# Reading an antibody interface on a DUF3617 protein

A tryptophan sits on a strand near the end of our target, where two antibody loops meet it. The target is a DUF3617 domain-containing protein from Vibrionaceae, and the binder is an antibody Fv with a heavy chain (HC) and a light chain (LC).

Target sequence: MKRKLLGLLMFSFPCLALSSGGYEVSVMVKDAEKELIFPSLEMPFFGQTVISHAGDCAYSGKLTQESETTIRLEGKMSCHYKEGDSFMDMPALSLDGSGQVASIELGDGDAHMWKYNVEVKPIN

Starting design: VH: EVQLVESGAEVKKPGSSVKVSCKASGDTFSNSAISWVRQAPGQGLEWMGGINPFYELITYAQKFQGRVTITADESTSTAYMELSSLRSEDTAVYYCARGDIEGDDGNYYFTPWDVWGQGTTVTVSS VL: QSALTQPASVSGSLGQSVTISCTGSSSDIGDDNYVSWYQQHPGKAPNLMIYDDERASGVSNRFSGSKSGNTASLTISGLQAEDEADYYCSSSKKIFGPVFGGGTKLTVL

Here is the predicted structure of the unmutated complex.
Amino acid sequence: MKRKLLGLLMFSFPCLALSSGGYEVSVMVKDAEKELIFPSLEMPFFGQTVISHAGDCAYSGKLTQESETTIRLEGKMSCHYKEGDSFMDMPALSLDGSGQVASIELGDGDAHMWKYNVEVKPIN
Amino acid sequence: EVQLVESGAEVKKPGSSVKVSCKASGDTFSNSAISWVRQAPGQGLEWMGGINPFYELITYAQKFQGRVTITADESTSTAYMELSSLRSEDTAVYYCARGDIEGDDGNYYFTPWDVWGQGTTVTVSS
Amino acid sequence: QSALTQPASVSGSLGQSVTISCTGSSSDIGDDNYVSWYQQHPGKAPNLMIYDDERASGVSNRFSGSKSGNTASLTISGLQAEDEADYYCSSSKKIFGPVFGGGTKLTVL
Repeated sequence: MKRKLLGLLMFSFPCLALSSGGYEVSVMVKDAEKELIFPSLEMPFFGQTVISHAGDCAYSGKLTQESETTIRLEGKMSCHYKEGDSFMDMPALSLDGSGQVASIELGDGDAHMWKYNVEVKPIN
Repeated sequence: EVQLVESGAEVKKPGSSVKVSCKASGDTFSNSAISWVRQAPGQGLEWMGGINPFYELITYAQKFQGRVTITADESTSTAYMELSSLRSEDTAVYYCARGDIEGDDGNYYFTPWDVWGQGTTVTVSS
Repeated sequence: QSALTQPASVSGSLGQSVTISCTGSSSDIGDDNYVSWYQQHPGKAPNLMIYDDERASGVSNRFSGSKSGNTASLTISGLQAEDEADYYCSSSKKIFGPVFGGGTKLTVL
């Protein structure tokens, strides 16, 4: 009786790890007092590059499956200002497939801070 | 005390690639931003890009975007710069340089460069 | 053209002082930008001399840096023969890579 109940629980478990509808990705990048809030990126499929624009900048994101429960976000940002261009490969993020917020900060606080903030939500 | 030692001189044909290494010794590698700067014969200094090895945050100069790949291996305290589709105008001395970020909780500017490698001469000729 | 403008050459006699200028736009050299100065002897890597208004470790007090408006200046007093070198200014941007001046050759007469 215990073995049959355990077997039934194990059988129904495999379908709950990652979102089959994809992910909504929200990105914010702050450089000192300049803040870029990118419109949400809808990523219905792994391996597909999706682009979002904020101000003079473009953020290019790609999600891949890292494990049965984690996803990997690879981001690139390019900015085309009057005074020059900027190109960055953002730190890769390993994120929980049920949804997660992640943040990376460099600097000594508000005046000299660089911040990369990402929120990932499953699409229902 | 940090020292940067670069790989040896290279002679390359047009259209090929070159990968230059930069090994850091002394202080913790993860607290340093590594930049790549080149100097063609008789010319000035030209920044190519840089990396924060702890986060793998990488920035590129516009001129080299798409041709340069910058990576780091924290376990060996080594940064790498690979320049592809080489042309004769890529003949230059390639320097790596360190920005020390330990005291101020991260130097995302990648400057100033207080430690420089000895330079790697890359000659591109057919 | 370099983003920062330096004179191509400067000369001075032994024991005198010289000043090397570095001029940029308000976004390249302003209140929120740090300007660095590098010395390069022939066949050698550059060396950091000045970061903002501070001398790098081991640099003689004959070297000083200043900034006013959109112009940074390197002043070398009591010129010596070993000061004959190329000098580069550099300024970092917050979301951009650093920019260099075109360099100034200092000749000691």

Every structure and every shift in binding here is computed, and none is measured. Numbering runs sequentially along each chain, and antibody residues always carry HC or LC. Each mutant is made from the best design so far, the working design, and compared with it.

At the start, the tryptophan, target W114, touches HC L57 in CDR-H2 and HC Y108 in CDR-H3. Nearby, HC Y55 lies against target P91, I104 and L106. The backbones of HC I58 and HC Y60 hydrogen-bond to a target strand at D89 and F87, while LC I95 and LC F96 gather around target Y81.

## The heavy-chain loops around target W114 and L106

Q: To begin simply, what do HC Y108->F and HC T111->G together do to affinity?

A: They leave predicted affinity about where it is, and we keep the starting design. HC Y108 hydrogen-bonds to target D31 and rests against L106, H112 and W114. Phenylalanine, lacking the hydroxyl, keeps only W114. HC position 111 makes no steady contact in either form, while HC T59 and LC K94 lose theirs. These contacts may be dispensable, or the two changes may offset each other.

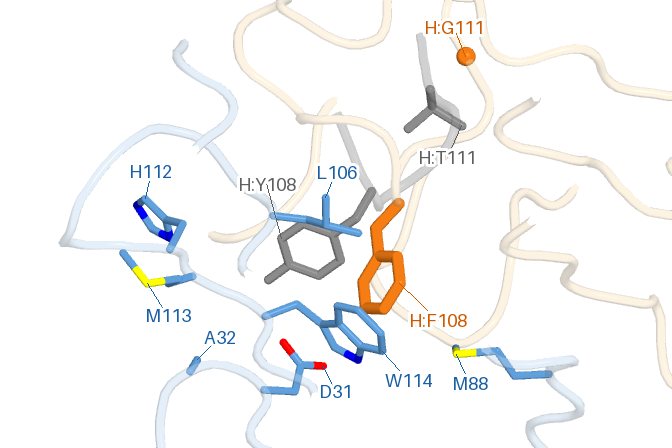
HC Y108->F and HC T111->G, with old side chains in gray, new ones in orange, and target residues including D31, L106 and W114 in blue. Throughout, dashed lines are the polar contacts of just the one model drawn; the text follows the consensus of the predictions, so the two can differ.

Q: Does the antibody bind better with HC L57->F and HC G106->K?

A: No, it is predicted to bind far worse. HC L57 ordinarily nestles against target P91 and W114, while HC G106 has no steady partner. The mutant cannot be placed reliably, so we have no new contacts to read. Either larger side chain might crowd the interface.

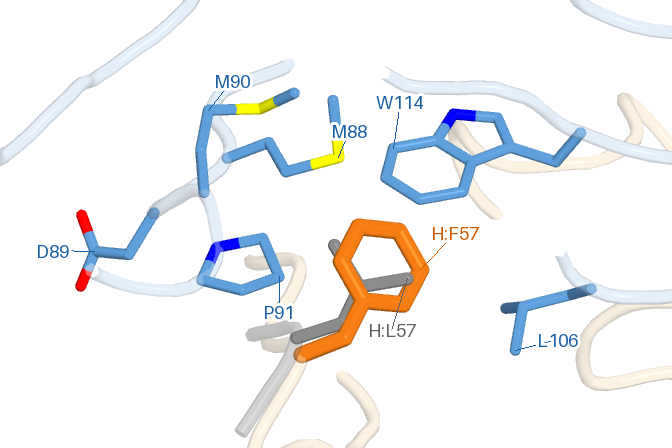
HC L57->F beside target M88, P91 and W114.

Q: How do HC N52->I and HC G103->F alter recognition of the target?

A: Predicted recognition improves, and this becomes the working design. HC position 52 only grazes target L106, before and after. HC G103 has no steady contact, but the phenylalanine reaches target L106, G107, D108 and M113.

The pose shifts too. HC Y55 gains a hydrogen bond to the target E105 backbone and LC S27 meets target E83, while HC Y108, LC K94 and LC I95 give up some packing. Covering leucine and methionine with a ring plausibly helps, though neither change is tested alone.

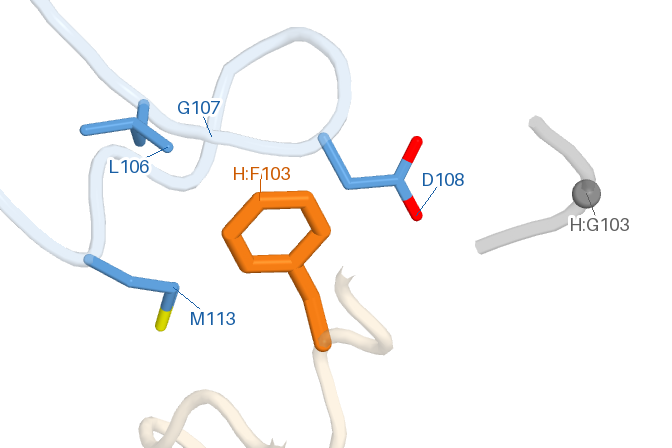
HC G103->F with target L106, G107, D108 and M113, the old binder laid onto the new pose.

Q: Imagine a mutant that differs from the working design only by HC G106->S. How does its affinity compare?

A: Its computed affinity is higher, so we carry the serine forward. Glycine skims target A32 and M113, and serine adds just a faint touch on E33. The contacts hardly explain the gain. Serine allows fewer backbone shapes than glycine, so it may steady the loop while adding little bulk.

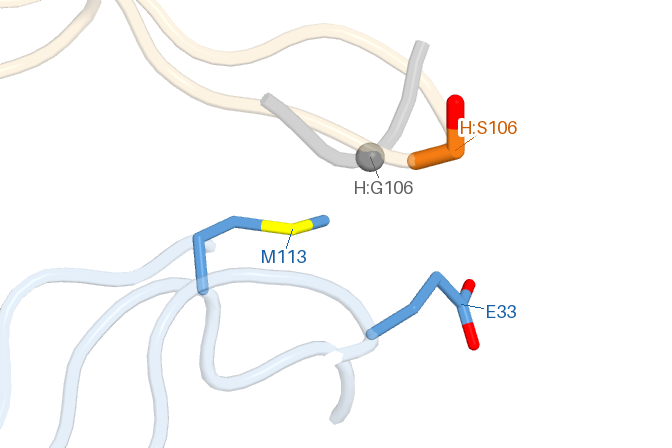
HC G106->S near target E33 and M113.

## The target's D89 strand and G107 loop

Q: Suppose we are deciding whether to order HC L57->Y with HC I58->N. Does it bind better or worse?

A: Far worse, by prediction. Tyrosine keeps the leucine's contacts with target M88, P91 and W114 and adds M90. Asparagine keeps the isoleucine's backbone hydrogen bond and packing with target D89. Yet the pose shifts, HC Y60 stops packing against target D89, and LC I95 leaves target M88. Perhaps the ring fits only by displacing the antibody, although the asparagine may share the blame.

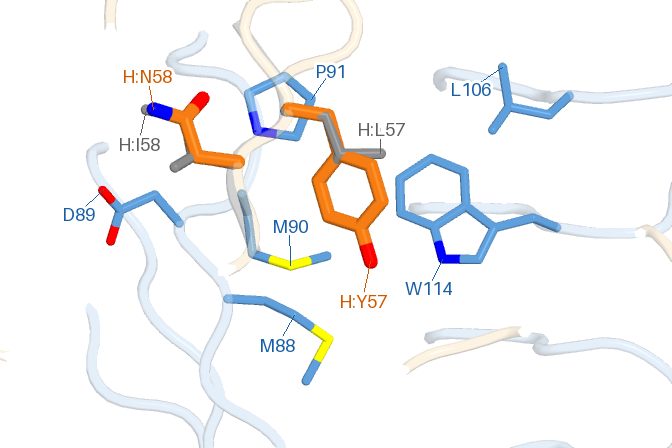
HC L57->Y and HC I58->N with target M88, D89, M90, P91 and W114.

Q: What do HC F103->W and LC S27->R do to affinity?

A: They reduce predicted affinity. Tryptophan keeps target G107 and M113 but trades L106 for D108. Arginine touches target E83 just as serine does, and HC Y60 loses its packing against target F87. Giving up hydrophobic contact may be the cost, and a positive charge beside a glutamate does not rescue the pair.

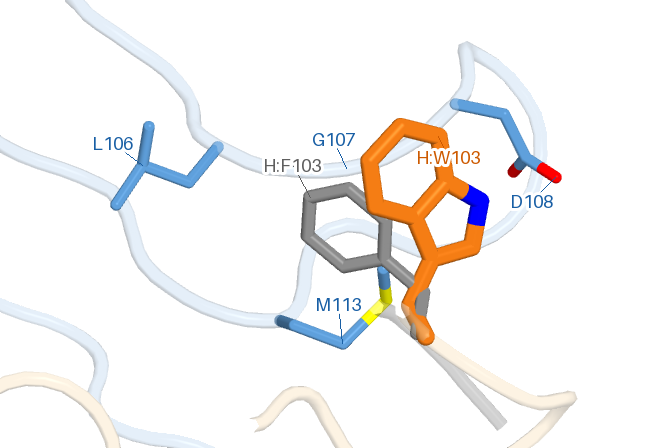
HC F103->W among target L106, G107, D108 and M113.

Q: Is binding better with HC I58->L and HC D105->R?

A: No, modelled binding is far worse. Leucine preserves the isoleucine's contacts with target D89, and arginine loses the aspartate's light touch on target M113. Meanwhile HC Y60 loses its hydrogen bond to target D89 and its packing against F87 and D89. A loosened hold on this strand could explain the drop, but we cannot assign it to either change.

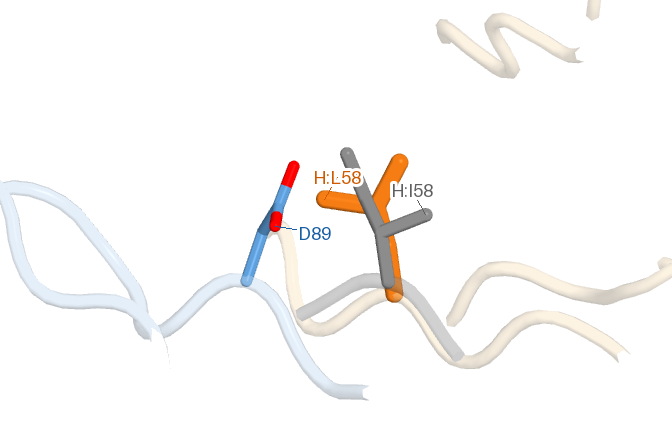
HC I58->L beside target D89.

## CDR-H3 and its neighbours in CDR-H2

Q: How do HC T111->G and HC W113->M alter the way the antibody recognises its target?

A: Recognition is predicted to improve, and both changes join the working design. Neither position has a steady target contact, before or after, so the effect is presumably indirect, through loop shape.

HC S106 gains a backbone hydrogen bond with target A32, HC N107 takes over from HC Y108 in bonding to target D31, and HC Y108 returns to target L106. HC T59 and HC Y60 lose some packing. We saw the same glycine in a neutral pair earlier, but its partner and background differ, so the credit stays undivided.

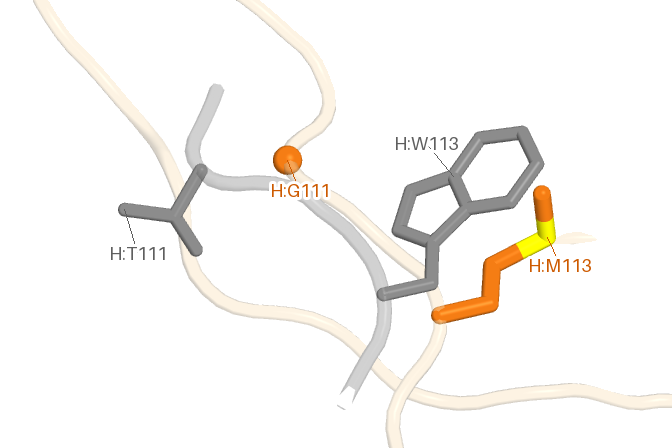
HC T111->G and HC W113->M, with no target residue near enough to draw.

Q: Picture the working design with just HC L57->N and HC N107->L. Where does its affinity stand?

A: Expected affinity is far lower, and no dependable pose emerges. In the working design, HC L57 lies against nonpolar target M88, P91 and W114, and HC N107 hydrogen-bonds to target D31. The mutant offers an amide to the greasy patch and a hydrocarbon to the carboxylate. Either mismatch could be costly.

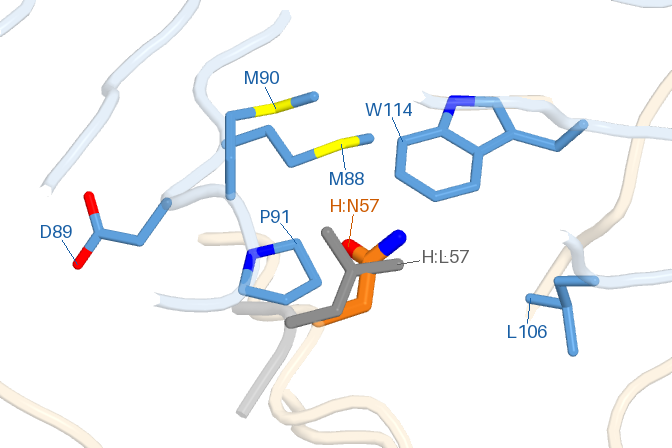
HC L57->N near target M88, P91 and W114.

Q: If we order HC F103->I with HC S106->I, should we expect better or worse binding?

A: Worse, with a large predicted drop. HC I103 keeps target G107 and M113 but misses L106 and D108, which the ring covers. HC I106 leans on target A32 but loses the serine's backbone hydrogen bond there and its contact with E33. The bond from HC N107 to target D31 also goes. Isoleucine may be too short at one position and too bulky at the other.

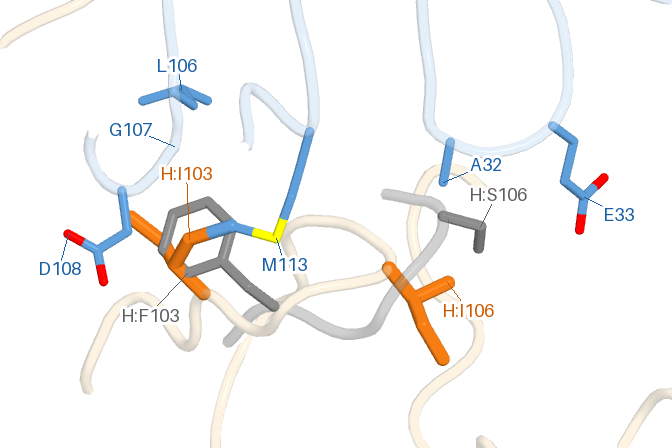
HC F103->I and HC S106->I with target A32, E33, L106 and M113.

Q: Another basic question: what happens to affinity with HC I58->W and HC S106->W?

A: Computed affinity falls steeply. The original residues make backbone hydrogen bonds to target D89 and A32 respectively, but the mutant has no trustworthy placement to inspect. Such bonds need a close approach, which a large indole at either position might obstruct.

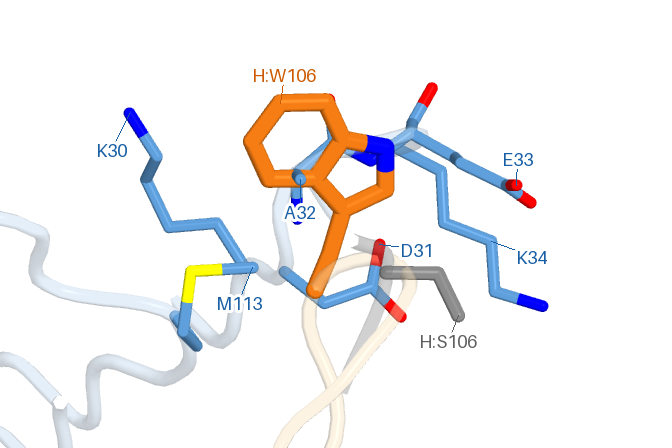
HC S106->W near target D31, A32, E33 and M113, the mutant laid onto the earlier design's pose.

Q: Does the antibody hold its target better with HC I52->F and HC F110->Y?

A: Yes, predicted binding is better, and this becomes the working design. Where isoleucine only brushes target L106, HC F52 settles against it. HC position 110 has no steady contact either way, and HC Y55 lets go of target I104. Fuller burial of the leucine is an appealing explanation, though the added hydroxyl could contribute indirectly.

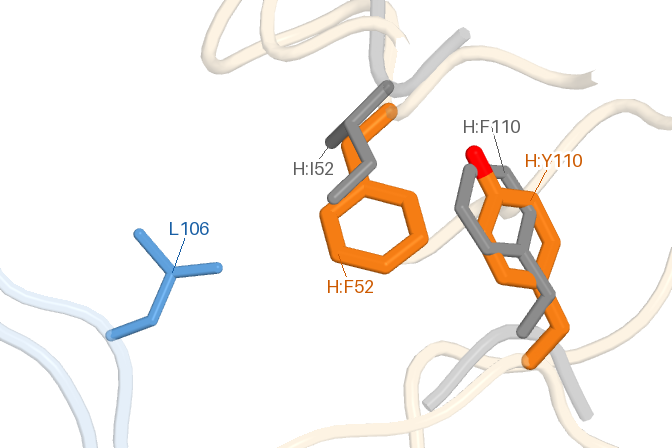
HC I52->F and HC F110->Y with target L106.

## Beside target D89 and A32

Q: How does HC I58->N, on its own, alter recognition?

A: Modelled recognition worsens. The backbone hydrogen bond and packing with target D89 survive, but HC L57 leaves target P91. HC Y108 replaces HC N107 in bonding to target D31, and both HC Y108 and LC I95 gain packing. These exchanges give no clear cause. Asparagine generally favors strands less than isoleucine does, which may matter here.

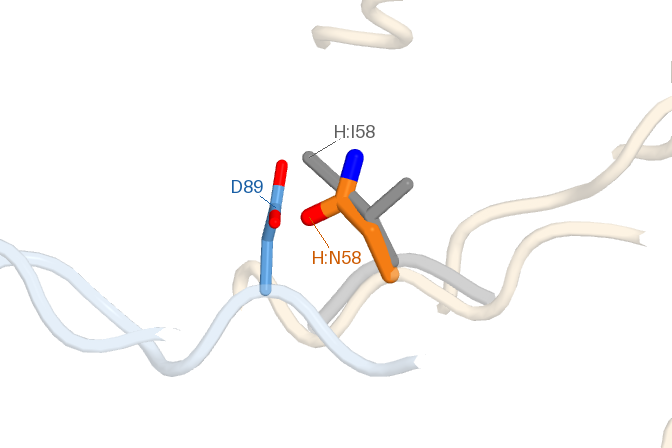
HC I58->N beside target D89.

Q: Imagine changing only HC D104->Y and HC S106->M. How does affinity compare?

A: It is predicted to be lower than the working design's. Tyrosine loses the aspartate's glancing contact with target M113. Serine lightly touches target D31, A32, E33 and M113, whereas methionine lies against A111. HC N107 loses its bond to target D31, and HC L57 loses target P91. The longer side chain may unsettle the loop, but its effect is not isolated.

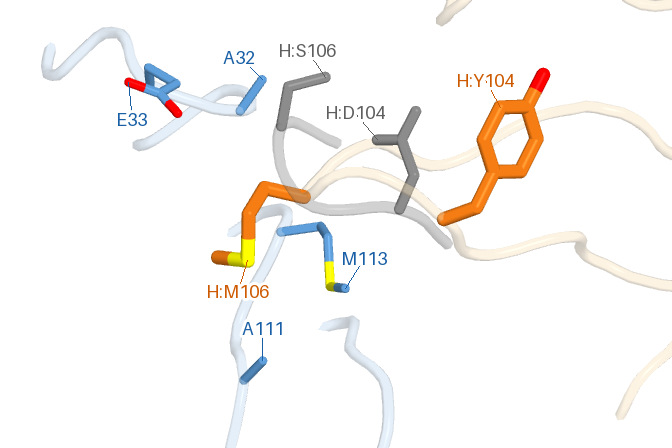
HC S106->M and HC D104->Y with target A32, E33, A111 and M113.

Q: We are weighing an order for HC I58->K. Does it bind better or worse than the working design?

A: Neither: predicted binding is about the same, so the isoleucine stays. Lysine keeps the same contacts with target D89. Elsewhere, HC E56 replaces HC L57 against target P91, HC Y108 replaces HC N107 in bonding to target D31, HC S106 bonds to target E33, and HC Q62 loses packing against target D85. Lysine's long aliphatic stem may stand in for isoleucine, with its charge tolerated beside an aspartate.

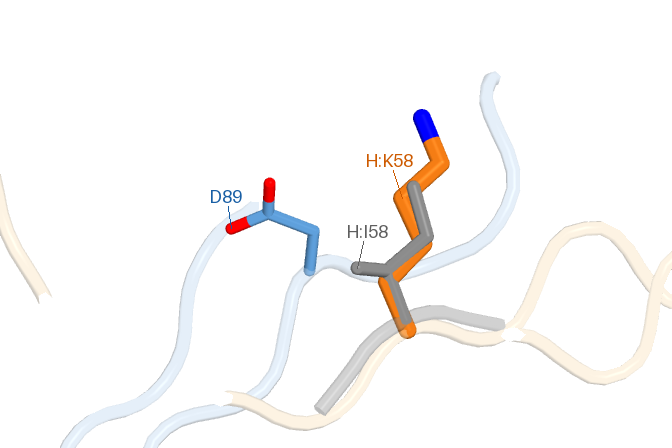
HC I58->K beside target D89.

## The whole interface

The best design overall carries HC N52->F, HC G103->F, HC G106->S, HC F110->Y, HC T111->G and HC W113->M, with the light chain unchanged. It is predicted to bind far better than the start, through a confidently modelled interface.

Final design: VH: EVQLVESGAEVKKPGSSVKVSCKASGDTFSNSAISWVRQAPGQGLEWMGGIFPFYELITYAQKFQGRVTITADESTSTAYMELSSLRSEDTAVYYCARGDIEFDDSNYYYGPMDVWGQGTTVTVSS VL: QSALTQPASVSGSLGQSVTISCTGSSSDIGDDNYVSWYQQHPGKAPNLMIYDDERASGVSNRFSGSKSGNTASLTISGLQAEDEADYYCSSSKKIFGPVFGGGTKLTVL

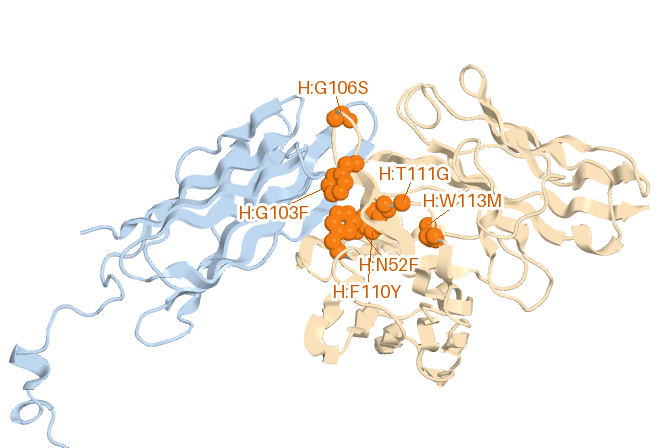
The final complex, with the target in pale blue, the binder in pale orange, and side chains that differ from the start as orange spheres.

So what does this target want? The predictions favor aromatic cover over target L106, supplied by HC F52, HC Y55, HC F103 and HC Y108. At HC position 103 they favor phenylalanine, since the mutants carrying tryptophan or isoleucine lose that contact. Against target P91 and W114 they favor a medium-sized aliphatic residue, HC L57. Mutants with a ring or an amide there all fare far worse, though each includes a second change.

Along the target's F87 to D89 strand, the predictions favor preserving the backbone pairing of HC I58 and HC Y60, and the hydrogen bond from HC Y60 to target D89. HC position 58 accepts isoleucine or lysine, while asparagine does worse, as do the pairs containing leucine or tryptophan. HC Q62, HC Q65 and LC F96 extend the interface across target F87, D85 and Y81.

Near target D31 and A32, the favored residues are small and polar, HC S106 and HC N107, and bulk at HC position 106 is best avoided. Finally, the predictions favor HC G111 with HC M113, a pair that seems to help without steadily touching the target.